The site on this target, a DUF2007 domain-containing protein from Bacteroidota, poses a mixed chemical problem. A helix presents small and aliphatic side chains among glutamates, while nearby loops expose aromatic rings. A binder has to cover the nonpolar surface without burying unpaired charges.

Target sequence: MNGWTVVYSDGFPPAVELRRAVLEEHGIPAVVLNKRDSSYLFGFVELLVQEEDTLRAESLIADASLD

Starting minibinder, 94 residues: SDEEEEEILSAVRRGPEEVRKATRLARRIVEKLAEENGNSAAFIALLEMLDPEKVDRMYEEAAKKGEIERVVEYFRFVIRAARRLAEKRRKKRQ

The two are predicted to dock like this:
Amino acid sequence: MNGWTVVYSDGFPPAVELRRAVLEEHGIPAVVLNKRDSSYLFGFVELLVQEEDTLRAESLIADASLD
Amino acid sequence: SDEEEEEILSAVRRGPEEVRKATRLARRIVEKLAEENGNSAAFIALLEMLDPEKVDRMYEEAAKKGEIERVVEYFRFVIRAARRLAEKRRKKRQ
Repeated sequence: MNGWTVVYSDGFPPAVELRRAVLEEHGIPAVVLNKRDSSYLFGFVELLVQEEDTLRAESLIADASLD
Repeated sequence: SDEEEEEILSAVRRGPEEVRKATRLARRIVEKLAEENGNSAAFIALLEMLDPEKVDRMYEEAAKKGEIERVVEYFRFVIRAARRLAEKRRKKRQ
């Protein structure tokens, strides 16, 4: 998608959905791609934000790290 | 507690009827942590990951593929994420 960049990716969809929720709570629109609706356990999932939000999104994702 | 987590994970391994029990127990943990530490978009997302119908469908797909351990890891992730989120919120209040 033009003007969007990947800020997080994971083979484990729940990890991506959690980060999306954090970004949306802070007013950053985020899109999840490669989601597999029939199986929440399997896939390769990317989290994308608009390019102008990249640094803020990366900072929030790092702060939300669960490890 | 570690005992609650192990009970939940063992239930997932025992089969589909036990998966509903595992879901109820995991939801109770997340709901209690959200109540104790203040709800957030992250807690809501974790509870959505534990929607009973969604979990049942996920289990069926994993069983077809012989990948039940991925469901176990799903529950482990959600429980541990909820605990870490709760711990982070407690530290900010200190």

All structures and effects on binding are computational predictions, not measurements. Each candidate is made from the template, meaning the best design so far, and mutations are always in the binder.

## Candidate 1

E67→Y + F77→L changes a loop residue lying against target F42 and a helix 5 ring covering target F12, P14 and A15. The pair leaves a weaker predicted binder. Binder Y67 still meets target F42, while binder L77 trades target A15 for L18 and L66. New hydrogen bonds elsewhere do not compensate, perhaps because leucine fits this patch less well than a flat ring.

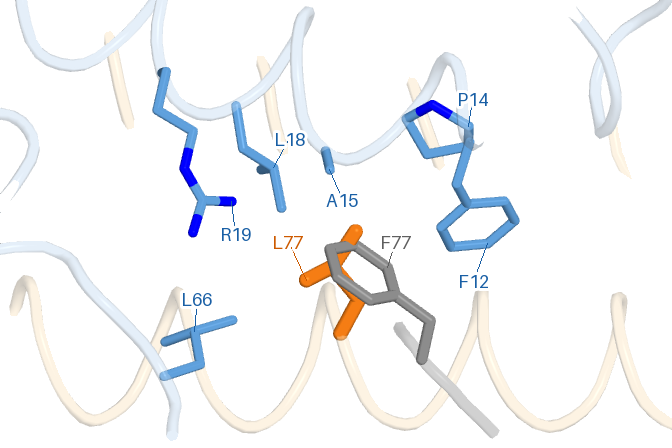
F77→L near target F12, P14, A15 and L18, with the old side chain gray, the new one orange and target residues blue. Dashes in these pictures mark polar contacts in a single prediction; the text goes by what most predictions agree on, which may be fewer bonds.

## Candidate 2

A42→L + M49→R + E73→D replaces a methionine resting on target P14, E17 and L18, plus two residues in marginal contact. The prediction: a far worse binder. No reliable pose emerges. Charge beside target L18 or crowding at binder position 42 could be responsible.

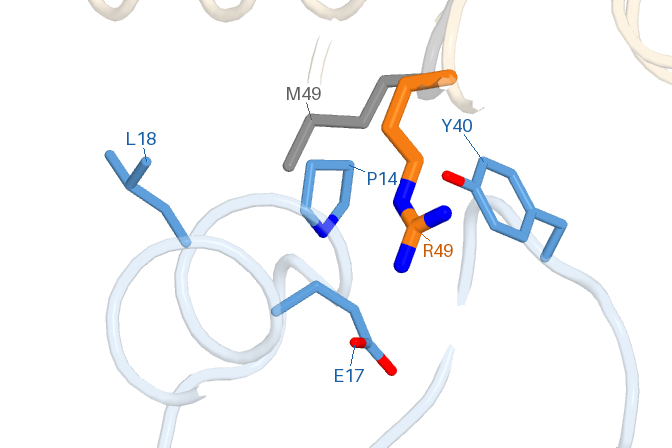
M49→R beside target P14, E17 and L18.

## Candidate 3

A42→H + L46→K + A81→E alters three residues around target L18, which the leucine presses against and the alanines graze. Compared with the template, the variant shows a large loss of predicted affinity. Its placement is uncertain, plausibly because polar and charged groups make poor neighbours for the target's leucine.

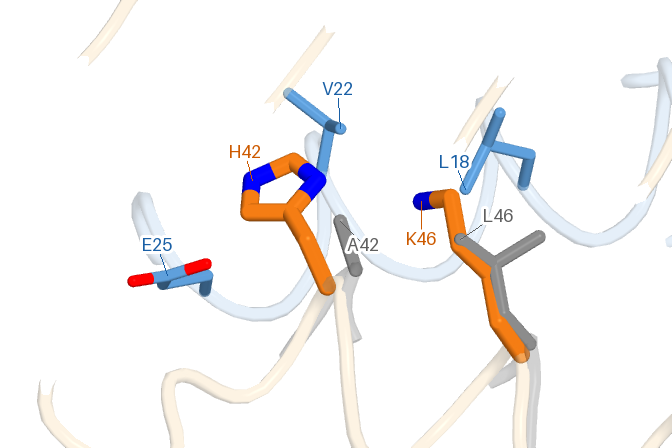
A42→H + L46→K laid onto the earlier design's pose, with target L18, V22 and E25.

## Candidate 4

In A41→P + R70→K, the original alanine touches target A21 and E25, with a backbone hydrogen bond to the latter, and the arginine lies along target L41 and F42. The variant is predicted to behave much like the template, which is retained. Proline, lacking an amide hydrogen, loses the bond but adds contact with target E24, while lysine only brushes the loop. Gains and losses may cancel.

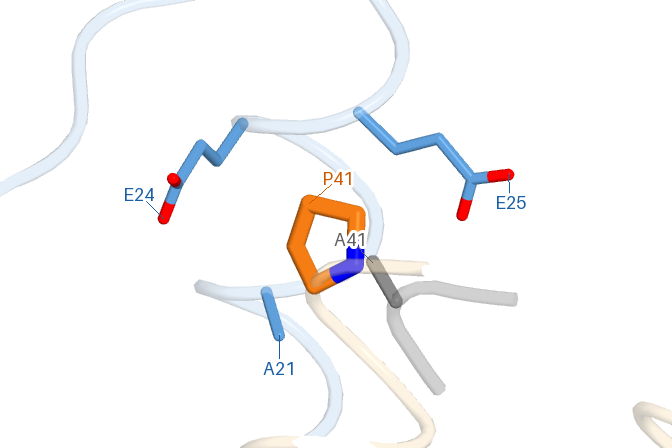
A41→P beside target A21, E24 and E25.

## Candidate 5

R70→D + Y74→F + K91→R changes the same arginine, a tyrosine contacting target F12, P14, Y40 and L41, and a lysine with no lasting contact. It leaves a stronger predicted binder, which becomes the template. Binder F74 sits on target P14 and L41, binder D70 skims target L41, and binder R57 now lies against target Y40 and hydrogen-bonds to it. Removing a hydroxyl from nonpolar surroundings may help, though no mutation is tested alone.

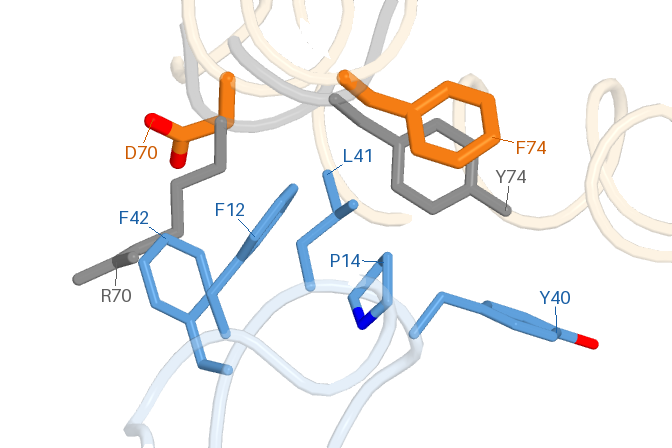
Y74→F + R70→D among target F12, P14, Y40, L41 and F42.

## Candidate 6

E61→L + D70→N replaces a helix 4 glutamate touching target Y40 and the aspartate near target L41. The computed result: a worse binder. Leucine keeps the contact and asparagine reaches target F42, but binder R57 lets go of target Y40. The lost acids may have helped position that arginine.

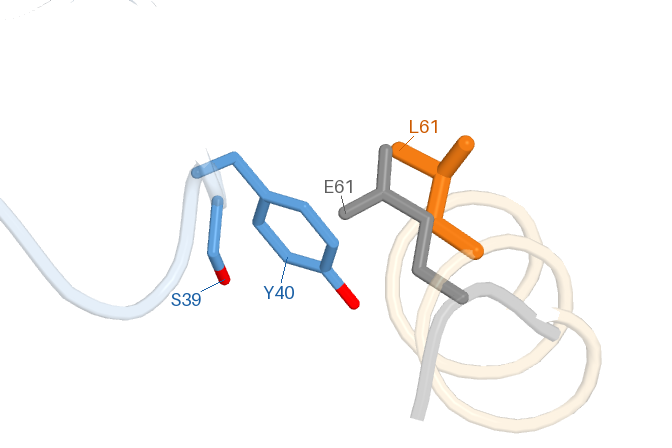
E61→L beside target S39 and Y40.

## Candidate 7

F77→I + K88→W removes the ring covering target F12, P14, A15 and L18, and a lysine hydrogen-bonded to the backbone of target D63. Relative to the template, predicted affinity falls sharply. The complex cannot be modelled with confidence. Branched isoleucine probably substitutes poorly for the ring, although the bulky tryptophan may contribute.

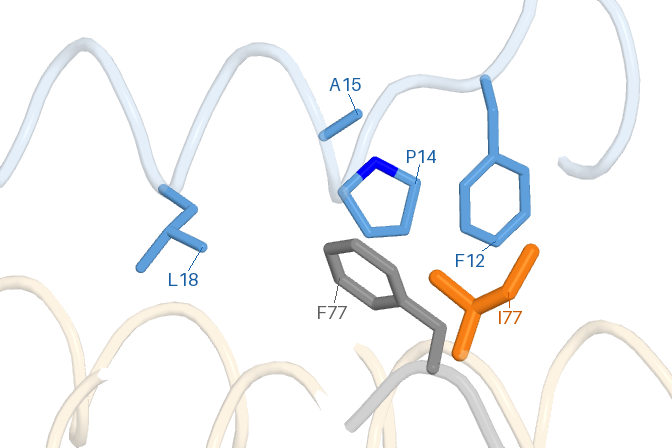
F77→I among target F12, P14, A15 and L18.

## Candidate 8

A45→K + E61→H changes a helix 3 alanine just reaching target A21 and the glutamate on target Y40. The variant behaves as a compromised binder in the prediction. Lysine spreads over target E17, L18 and A21, but histidine finds no stable partner. Binder M49 loses target E17 and binder R57 loses target Y40, suggesting that the new contacts are worth less than the old.

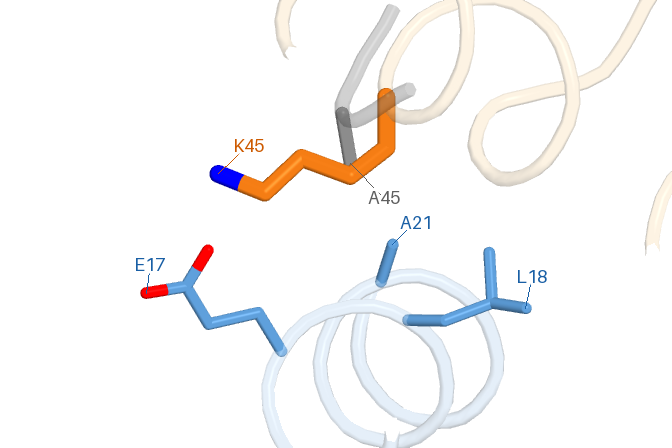
A45→K beside target E17, L18 and A21.

## Candidate 9

A41→P + K88→S replaces the residues hydrogen-bonded to target E25 and D63, respectively. The pair leaves the binder stronger by prediction and is carried forward. Binder P41 again covers target A21, E24 and E25, while the serine makes no consistent contact. Both bonds appear dispensable. Proline may steady this part of helix 3, but it brings no net gain in candidate 4, so the credit is unclear.

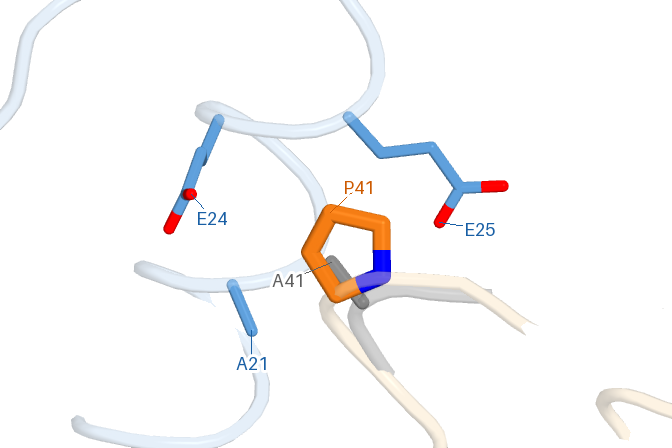
A41→P with target A21, E24 and E25.

## Candidate 10

A42→T + F74→Y enlarges an alanine lightly touching target L18, A21, V22 and E25, and restores the hydroxyl to the ring on target P14 and L41. The prediction: a worse binder. Threonine hydrogen-bonds to target E25 and tyrosine keeps the ring's contacts, but binder P41 loses target A21. Crowding between the helices or the cost of desolvating the hydroxyl could explain this.

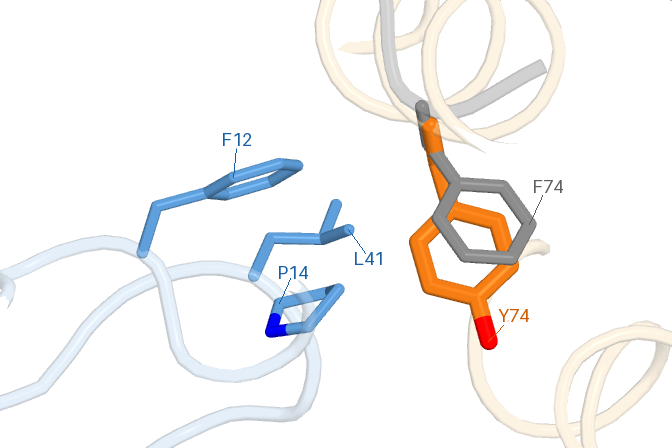
F74→Y among target F12, P14 and L41.

## Candidate 11

S40→G + E73→Y changes a loop serine grazing target E25 and a helix 5 glutamate with no persistent contact. Against the template, the variant shows a gain in predicted affinity and takes its place. Binder Y73 settles on target F12. Glycine remains marginal, but the backbone of binder A42 now hydrogen-bonds to target E25. Aromatic packing and a more accommodating loop may both help.

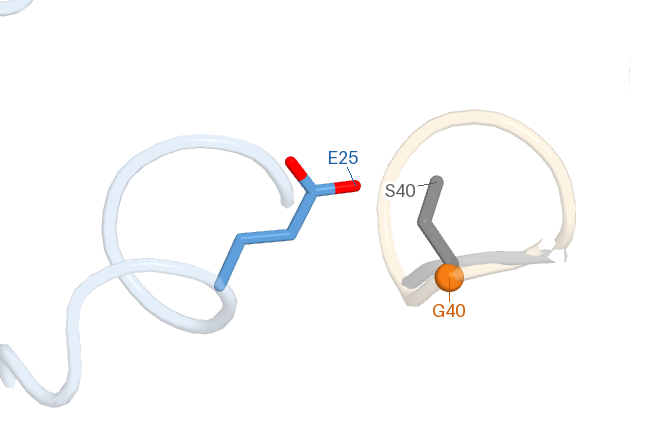
S40→G beside target E25.

## Candidate 12

L46→F + F77→P alters the leucine on target L18 and the ring spanning target F12, P14, A15 and L18. As modelled, the variant is a severely compromised binder. No dependable pose is found. Proline removes the ring and probably distorts helix 5, while phenylalanine may overfill the leucine's space.

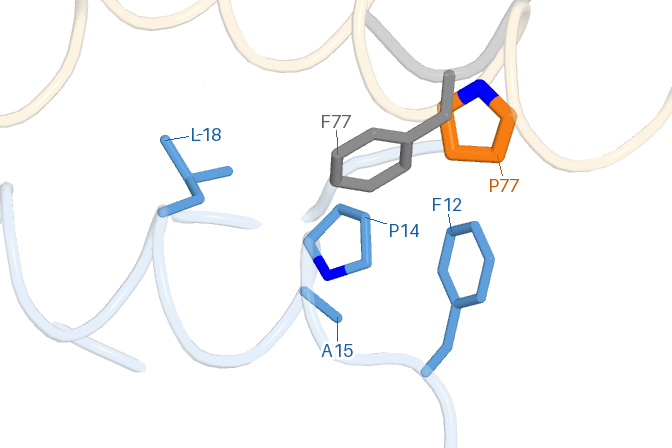
F77→P among target F12, P14, A15 and L18.

## Candidate 13

A42→R + E61→M replaces the alanine bonded to target E25 and a glutamate now only skirting target S39 and Y40. This leaves a weaker predicted binder. Yet arginine lies across target L18, A21 and V22 and forms a salt bridge with target E25, while methionine brushes target S39. The contacts do not explain the loss.

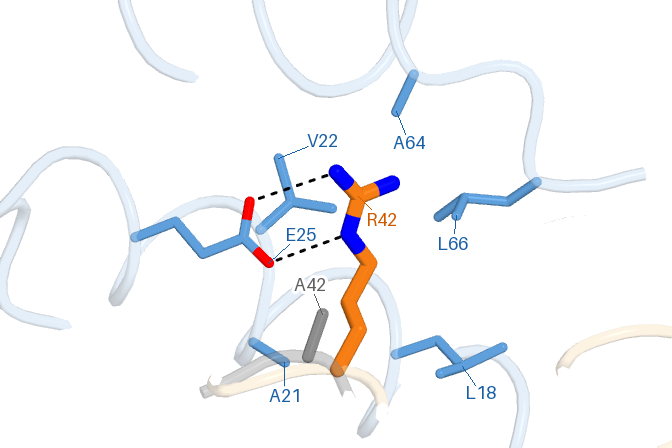
A42→R among target L18, A21, V22 and E25.

## Candidate 14

P41→K + A42→H changes the proline on target A21, E24 and E25 and the neighbouring alanine bonded to target E25. The computed result: a far worse binder. Lysine takes over the backbone bond but misses target A21, histidine meets target V22 and E25, and binder R57 no longer rests on target Y40. Larger side chains may disturb the close approach of the helices.

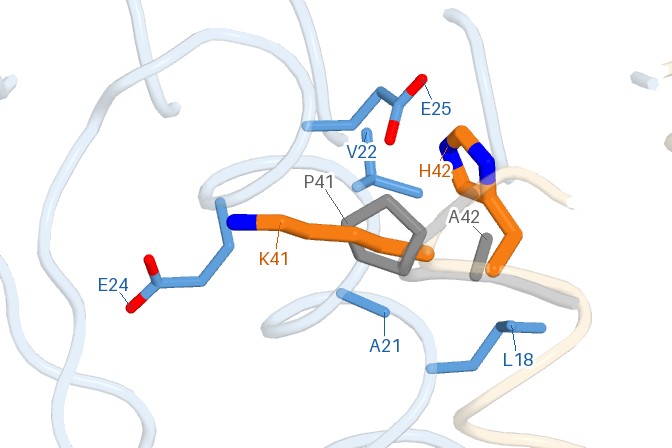
P41→K + A42→H beside target A21, V22, E24 and E25.

## Candidate 15

A42→G + A45→I + E61→P alters the alanine bonded to target E25, another grazing target E17 and A21, and the glutamate near target S39 and Y40. Compared with the template, the variant shows a large loss of expected affinity. Isoleucine engages target E17 and A21 and proline meets target Y40, but glycine loses the hydrogen bond, and binder P41, M49 and R57 all shed contacts. Glycine and proline may destabilize their helices.

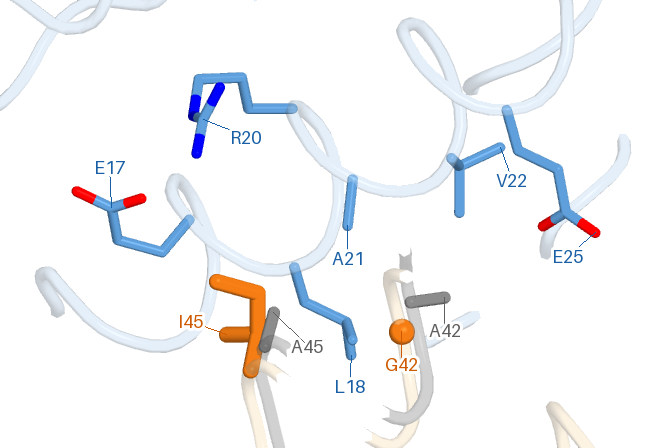
A42→G + A45→I near target E17, L18, A21 and E25.

## Candidate 16

F77→L + L85→K replaces the ring on target F12, P14, A15 and L18, and a leucine at the fringe of target L18 and V22. The variant is predicted to behave as a badly compromised binder. It has no trustworthy pose. Since candidate 1 keeps a pose with the same leucine, charge near the nonpolar patch may compound the ring's loss, although the templates differ.

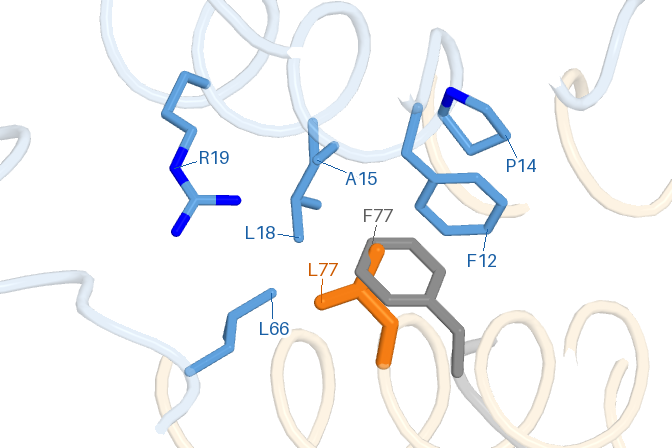
F77→L near target F12, P14, A15 and L18.

## What this target wants

The best design is candidate 11, carrying S40→G + A41→P + R70→D + E73→Y + Y74→F + K88→S + K91→R. It is predicted to bind far better than the start, with a confidently modelled interface.

Final sequence: SDEEEEEILSAVRRGPEEVRKATRLARRIVEKLAEENGNGPAFIALLEMLDPEKVDRMYEEAAKKGEIEDVVYFFRFVIRAARRLAESRRRKRQ

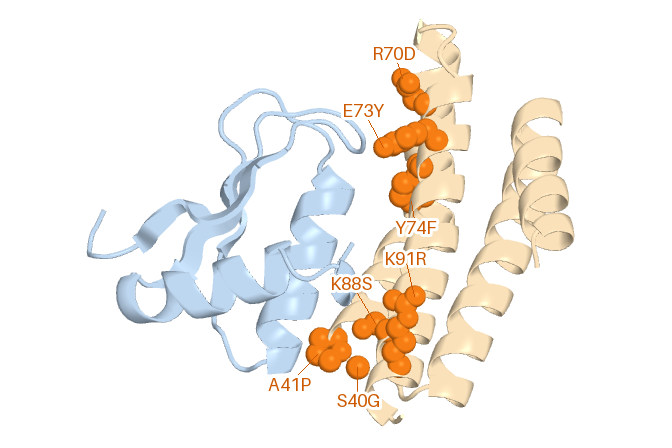
The final complex, with the target pale blue, the binder pale orange and side chains that differ from the start as orange spheres.

The predictions favor a nonpolar centre. Binder F77, F74 and Y73 together cover target F12, P14, A15, L18 and L41, while binder L46 and M49 also close on target L18. On one side, binder R57 and M58 hold target Y40, and binder D70 meets target F42. Glutamate is preferred at binder position 61, possibly as support for the arginine. On the other side, compact binder residues G40, P41 and A42 fit near target A21, E24 and E25, and that last glutamate receives a backbone hydrogen bond from binder A42 and a salt bridge from binder R89.

Because the mutations come in groups, individual preferences remain inferences. The predictions disfavor replacing binder F77, introducing charge around target L18, making binder A42 either larger or smaller, and putting proline at binder position 61 or 77. They favor preserving this close fit over adding contacts at its expense.